Engineer: The target is a reverse transcriptase/retrotransposon-derived RNase H-like domain-containing protein from Hirundo rustica rustica, possibly just one domain of it: MDGGRFPTEVINKIIAMSPPTSKKETQAFLGAIGFWRMHIPEYSQIVSPLYLVTCKKNDFHWGPEQQQAFAQIKQEIAHAVALGPVRTDQR

The starting binder is a nanobody, numbered sequentially along its chain: EVQLVESGGGLVQTGDSLRLSCAASGSNVSDLLVAWFRQAPGKQRELVARVPFGNYTRYADFAKVRFTISRDTAKQTVYLQMSSLRPEDTAVYYCAVLLNVEYYWGQGTQVTVSS

In silico complex, binder last:
């Protein structure tokens, strides 16, 4: 409910996550970072390779495109956190 | 421990170009978000440009047209190419890399643009 603050433990968990090994893990990651959709420029373009992994029609695949998207979106979240102690809505 | 050393600053004239370099050691910057910030006298530090892992380079509005950030992973070096410099660009320029949720900063290089 309070969309203005994000617990440090949650941020640290997101940054520390290993690459997903299944569609379910990928969905869980995308759910965990969903708050940032409205706060990271071009969020959809960055995470699109991860959404493709979760598509019902696709077999699970984790290649260079997924690894790049995963690493990049975590870095954008970390950047947003590093600029302020708790807020990212200014991006 | 990561260490960053900026260079390439100096006194230039309005309209000039200048390329700042940032040598990184102690960590592989190929996979890190790298950035340039600046701080003018009496002002808060502000982002100039950043490049996360991948190709989604970001610029502050004042830098979008005139500045280009890049990295050379073979040399572990980050660059800021600045063109059409104005007196308002006068500041100390800092190279930075993001580790976890904290930026690690260099010592800075002074850029002074005279009329």
């Amino acid at each position: 409910m309070d969309g203005g603050r994000f617990p440090t433990e949650v941020i640290n968990k997101i940054i520390a996550m290993s690459p997903p090994t299944s569609k379910k893990e990928t969905q869980a990651f995308l759910g965990a970072i969903g708050f940032w959709r409205m706060h990271i420029p071009e969020y959809s373009q960055i995470v699109s390779p991860l959404y493709l992994v979760t598509c019902k029609k696709n077999d699970f695949h984790w290649g260079p495109e997924q690894q790049q998207a995963f690493a990049q979106i975590k870095q954008e979240i970390a950047h947003a956190v590093a600029l302020g102690p708790v807020r990212t809505d200014q991006r | 421990e990561v260490q960053l050393v900026e260079s390439g600053g100096g006194l230039v004239q309005t309209g000039d170009s200048l390329r700042l370099s940032c040598a990184a050691s102690g960590s592989n910057v190929s996979d890190l978000l790298v950035a340039w910030f600046r701080q003018a006298p009496g002002k808060q530090r502000e982002l100039v440009a950043r490049v996360p892992f991948g190709n989604y380079t970001r610029y502050a509005d004042f830098a979008k047209v005139r500045f280009t950030i890049s990295r050379d992973t073979a040399k572990q070096t980050v660059y800021l190419q600045m063109s059409s410099l104005r007196p308002e660009d006068t500041a100390v320029y800092y190279c930075a890399v993001l580790l976890n949720v904290e930026y690690y900063w260099g010592q800075g290089t002074q850029v002074t643009v005279s009329s």

How does it sit?

Analyst: It lies along the target's helical stretch from Q68 to L83. All structures and binding effects here are computed predictions, with no laboratory measurement behind them.

The binder's CDR1 meets the target through a backbone hydrogen bond from D31 to Q75 and packing of L33. In CDR2, R50 forms a salt bridge with target E76, while P52, F53 and Y56 cover the area around Q72, and R58 reaches the target's P41 and E42 loop. CDR3 places L98, V101 and Y103 over target A78 to A82. Framework residues F37 and L47 rest on target L83 and H79.

Engineer: What does R50P+Y103H do?

Analyst: Predicted affinity is about level, so the starting design stays. The binder adopts a different pose. R50's salt bridge to target E76 and hydrogen bond to H79 give way to proline packing on A78 and H79. In CDR3, H103 leaves target H79, contacts V81 and hydrogen-bonds to the A82 backbone. The new arrangement may offset the lost bonds.

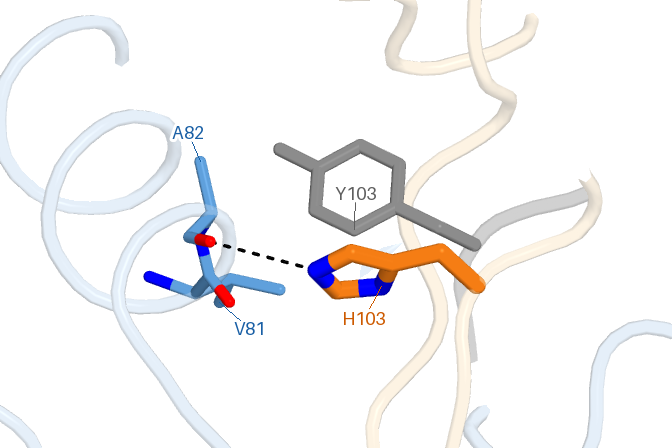
Y103H near target V81 and A82, with the old binder laid onto the new pose, the old side chain gray, the new one orange and target residues blue. The close-ups each come from a single predicted structure, whose polar contacts are dashed; a bond that most other predictions lack is treated as absent in the text.

Engineer: And L32A+L98I?

Analyst: Predicted affinity falls, and no reliable pose emerges. Binder L32 only grazes target Q75, whereas L98 nestles against A78 and H79. Isoleucine branches closer to the backbone and may fit there less well, though the alanine could also contribute.

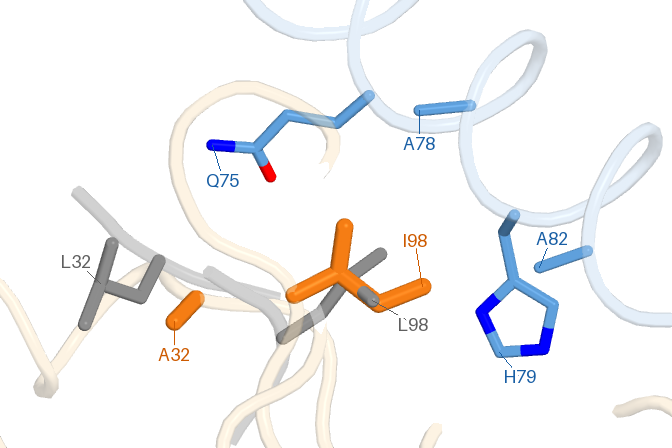
L98I and L32A with target Q75, A78, H79 and A82.

Engineer: How about P52F+L98N?

Analyst: This pair lowers predicted affinity, leaving the binder's placement uncertain. Phenylalanine needs much more room than the proline lying against target Q72, and asparagine brings a polar amide to the packing site on A78 and H79. Either could be responsible.

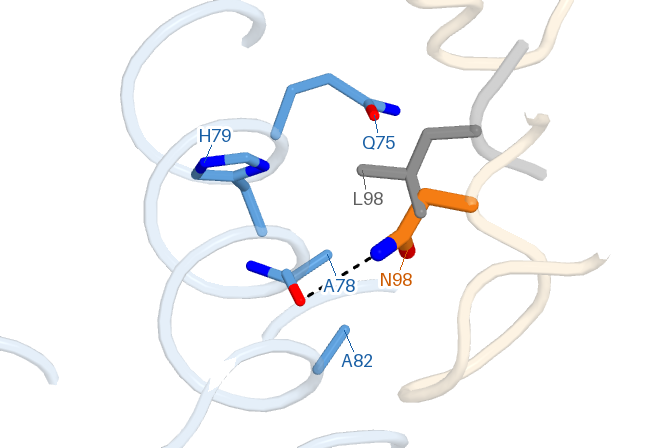
L98N with target Q75, A78, H79 and A82.

Engineer: What happens with D31H+Y103N?

Analyst: Predicted affinity drops, with no dependable pose. Binder D31 bonds to target Q75 through its backbone, which histidine could in principle preserve. Y103 both covers target H79 and A82 and hydrogen-bonds to H79, and asparagine is probably too short to do the same.

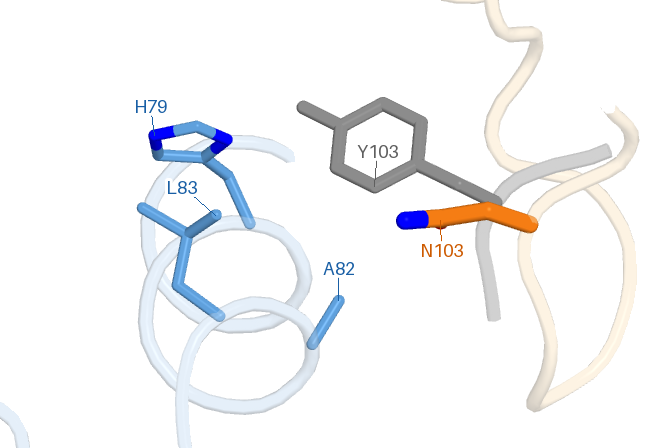
Y103N near target H79, A82 and L83, with the variant laid onto the earlier pose.

Engineer: What about G54S+N100Y?

Analyst: Predicted affinity hardly moves, and neither change is kept. Both original residues are at the fringe of the interface. In CDR2, S54 adds a hydrogen bond to target Q72, while Y100 in CDR3 bonds to target N12 and leans on I15. Those extra contacts bring no apparent net benefit.

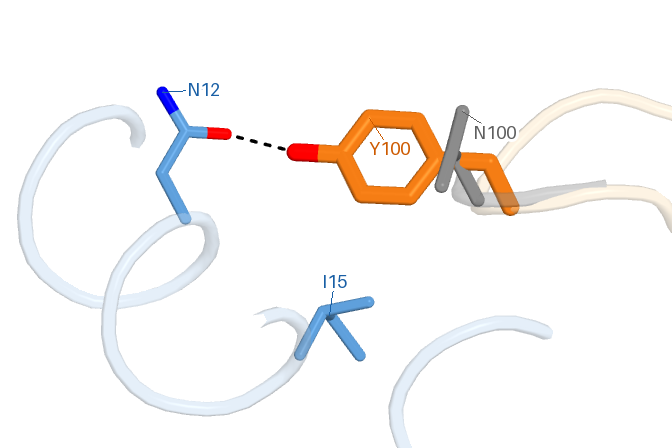
N100Y with target N12 and I15.

Engineer: How does L33V+Y56D fare?

Analyst: It falls in predicted affinity and has no well-defined pose. Valine shortens the binder side chain resting on target Q75 and H79. Aspartate removes the ring that lies against target E42, I46 and Q72, and may put a negative charge near an acidic surface.

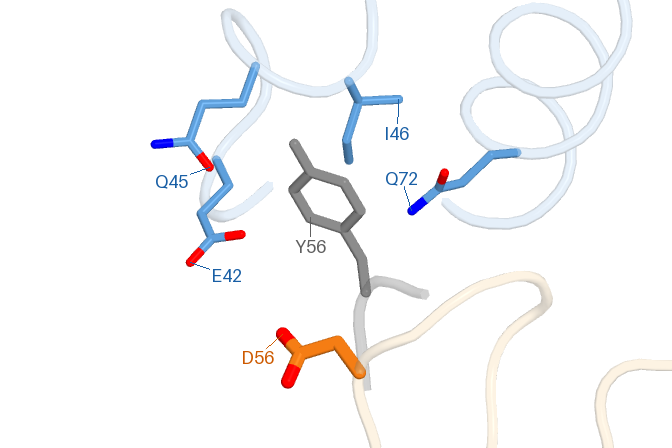
Y56D with target E42, Q45, I46 and Q72.

Engineer: And D31E+Y103R?

Analyst: Predicted affinity declines, and the binder's position is unresolved. Glutamate keeps the charge of D31 while adding length. Arginine replaces the ring on target H79 and A82 with a flexible, charged chain, plausibly a poorer match for that patch.

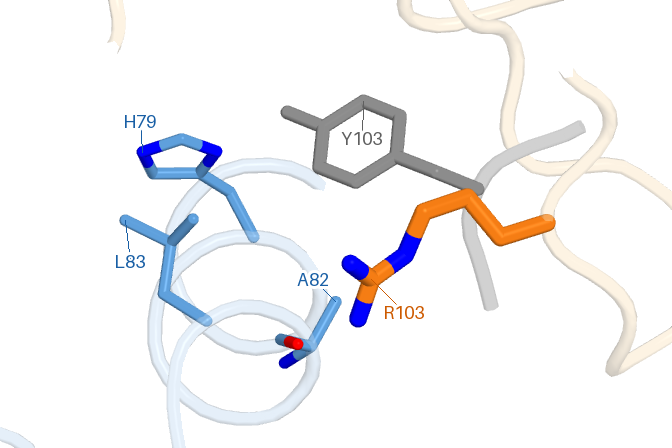
Y103R near target H79, A82 and L83, with the variant laid onto the earlier pose.

Engineer: What does V29I+F53Y give?

Analyst: Predicted affinity rises, making this the best design so far, and both changes carry forward. Position 29 in CDR1 makes no lasting target contact with either side chain. Y53 keeps the phenylalanine's packing on target Q68 and A71 and its backbone bond to Q75, while binder Y56 loses touch with target I46. The contacts do not explain the gain.

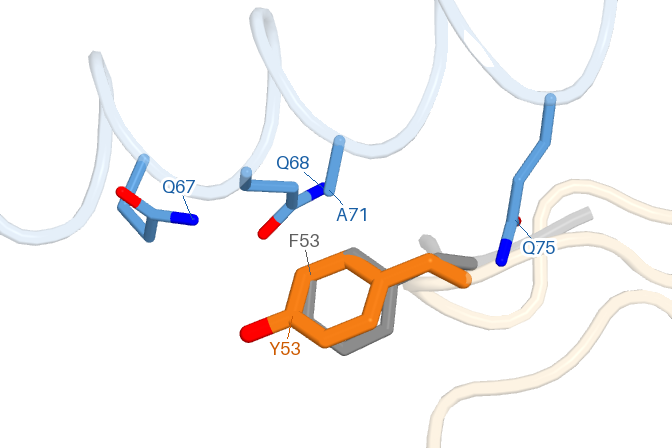
F53Y with target Q67, Q68, A71 and Q75.

Engineer: From there, what about R58K+L98K?

Analyst: Predicted affinity falls sharply, and no credible pose remains. Binder R58 only brushes target P41 in the best design so far, and lysine keeps its charge. That makes L98K the likelier cause, since burying a charge against target A78 and H79 would be costly, but it is not isolated.

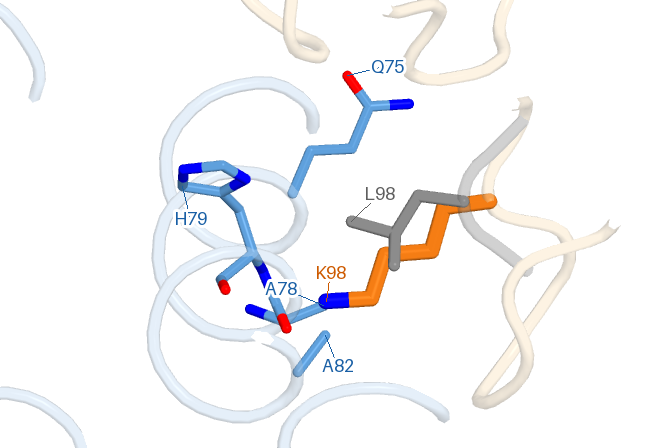
L98K near target Q75, A78, H79 and A82, with the variant laid onto the earlier pose.

Engineer: And Y53W+L98R?

Analyst: The fall in predicted affinity is large, with no trustworthy placement. Tryptophan may crowd the spot where binder Y53 meets target Q68 and A71. Arginine again puts a charge where leucine packs on target A78 and H79.

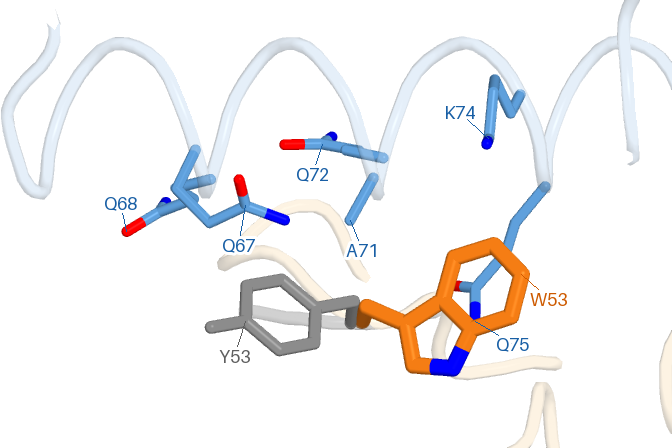
Y53W near target Q67, Q68, A71, Q72, K74 and Q75, with the variant laid onto the earlier pose.

Engineer: What comes of L32F+Y103T?

Analyst: Predicted affinity drops steeply, and the pose is uncertain. Phenylalanine adds bulk to a CDR1 position that scarcely meets target Q75. Threonine keeps a hydroxyl at 103, but probably lacks the reach and surface that tyrosine offers target H79 and A82.

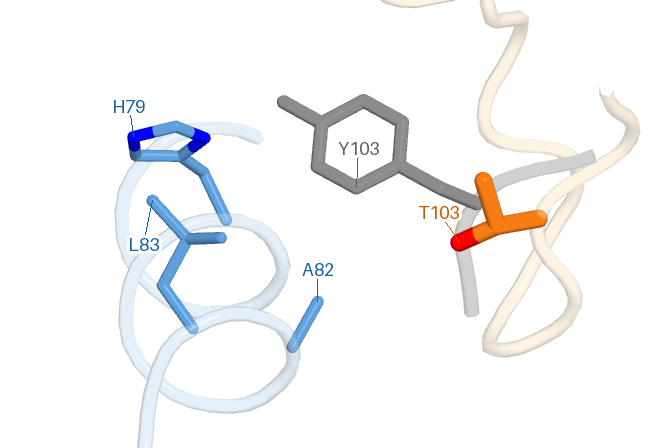
Y103T near target H79, A82 and L83, with the variant laid onto the earlier pose.

Engineer: How about L32D+P52A?

Analyst: Predicted affinity rises greatly, and this becomes the best design so far. Like the leucine, D32 only skims target Q75. Alanine gives up the proline's packing on target Q72 and Q75, yet its neighbor Y53 gains packing on Q67 and a backbone hydrogen bond to Q68. Removing proline may let CDR2 settle more closely, although the credit cannot be divided between the changes.

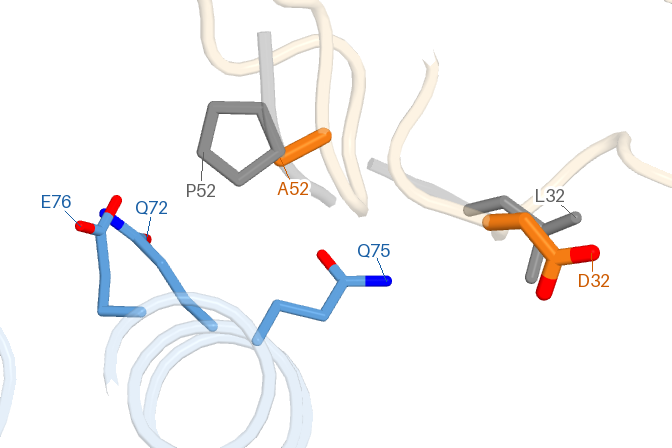
P52A and L32D with target Q72, Q75 and E76.

Engineer: With those in place, what does R50I+Y56N do?

Analyst: It brings a large fall in predicted affinity, without a convincing pose. Isoleucine cannot make R50's salt bridge to target E76 or its hydrogen bond to H79, and asparagine removes the ring against Q72. R50P appeared without a net loss earlier, but in another pose, so arginine may matter specifically in this orientation.

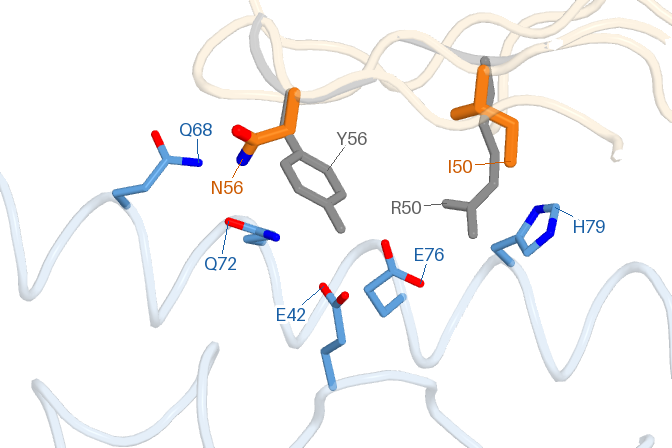
R50I and Y56N near target E42, Q68, Q72, E76 and H79, with the variant laid onto the earlier pose.

Engineer: And N28D+V101I?

Analyst: Predicted affinity is essentially unchanged, so neither is retained. Position 28 in CDR1 has no consistent target contact before or after. I101 rests on target A78 and V81 just as valine does, suggesting room for a slightly larger hydrophobic group but little reward.

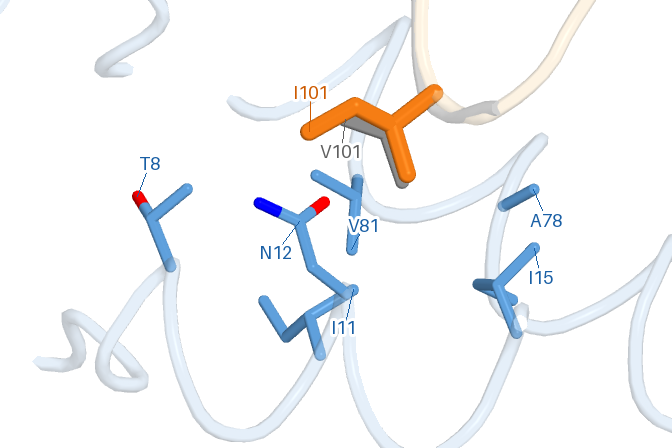
V101I with target T8, I11, N12, I15, A78 and V81.

Engineer: What about N28D+A52G?

Analyst: Predicted affinity goes up, and both changes join the best design so far. D28 still makes no regular contact, and G52, like alanine, hardly reaches target Q75. Nearby, however, binder Y56 gains packing and a hydrogen bond with target E76, and R58 forms a salt bridge with E42. Glycine's flexibility may let CDR2 adjust. N28D's presence in the previous, level design also points toward A52G, without proving it.

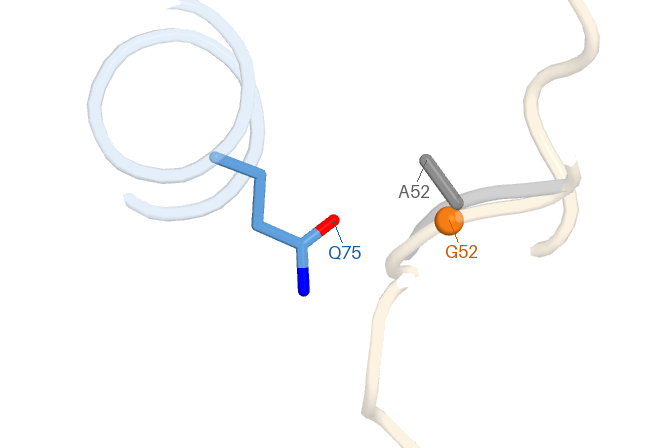
A52G with target Q75.

Engineer: What follows from D31Q+Y56D?

Analyst: Predicted affinity falls. Binder Q31 preserves the backbone bond to target Q75. D56 still touches target Q72, but trades the tyrosine's packing and hydrogen bond with E76 for a like charge close to it. Binder R58 also loses its bond to the target's P41 backbone. Lost ring contacts and repulsion are plausible causes.

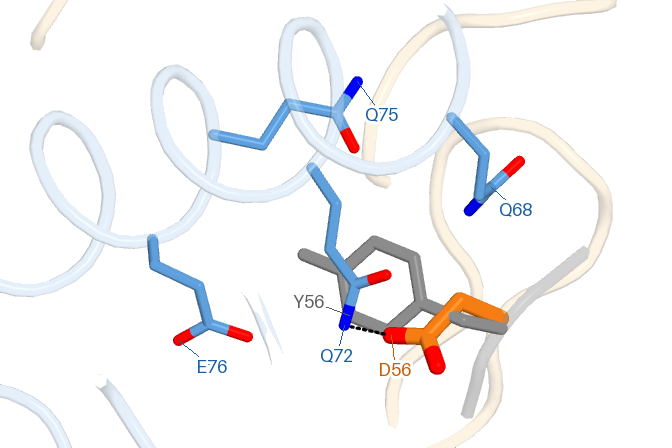
Y56D with target Q68, Q72, Q75 and E76.

Engineer: And L33T+Y56R?

Analyst: Here predicted affinity decreases. Binder T33 replaces leucine's packing on target Q75 with a hydrogen bond. R56 contacts target Q72 but makes no salt bridge with E76, and the tyrosine's contacts there disappear. Designs with acidic, neutral and basic replacements at 56 all lose ground, suggesting that the ring and hydroxyl matter beyond charge, though each has a second change.

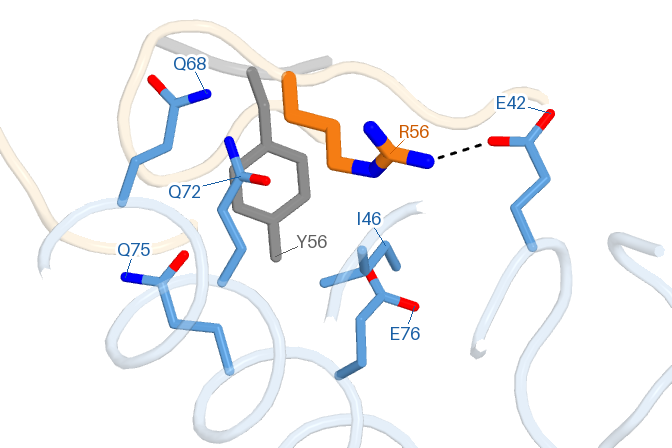
Y56R with target E42, I46, Q68, Q72, Q75 and E76.

Engineer: Which design is best overall?

Analyst: The one carrying N28D+V29I+L32D+P52G+F53Y, with a confidently modelled interface and predicted affinity far above the start: EVQLVESGGGLVQTGDSLRLSCAASGSDISDDLVAWFRQAPGKQRELVARVGYGNYTRYADFAKVRFTISRDTAKQTVYLQMSSLRPEDTAVYYCAVLLNVEYYWGQGTQVTVSS

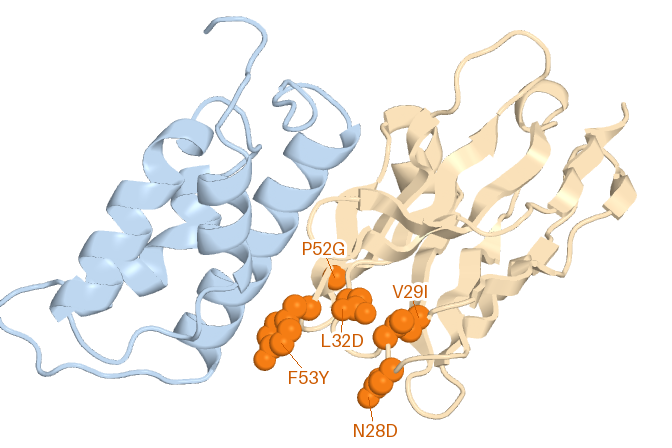
The final complex, with the target pale blue, the binder pale orange and side chains that differ from the start as orange spheres.

Engineer: What does this target want from a binder?

Analyst: The predictions favor nonpolar coverage of target A78 to L83, supplied by binder L98, V101, Y103, F37 and L47, with Y103 also hydrogen-bonding to H79. At the target's acidic E76 and E42, they favor the salt bridges of binder R50 and R58, together with Y56, which packs on Q72 and bonds to E76.

They also favor tyrosine at binder position 53, against target Q67, Q68 and A71, preceded by a small residue, with glycine doing best. Target Q75 takes backbone bonds from binder D31 and Y53 and packing from L33. Aspartate at binder positions 28 and 32 and isoleucine at 29 accompany gains while making little or no contact.

The predictions argue against replacing binder L98, especially with a charged residue, removing the rings at 56 or 103, or adding bulk at 52. Since the changes come in pairs, these preferences for single positions remain inferences.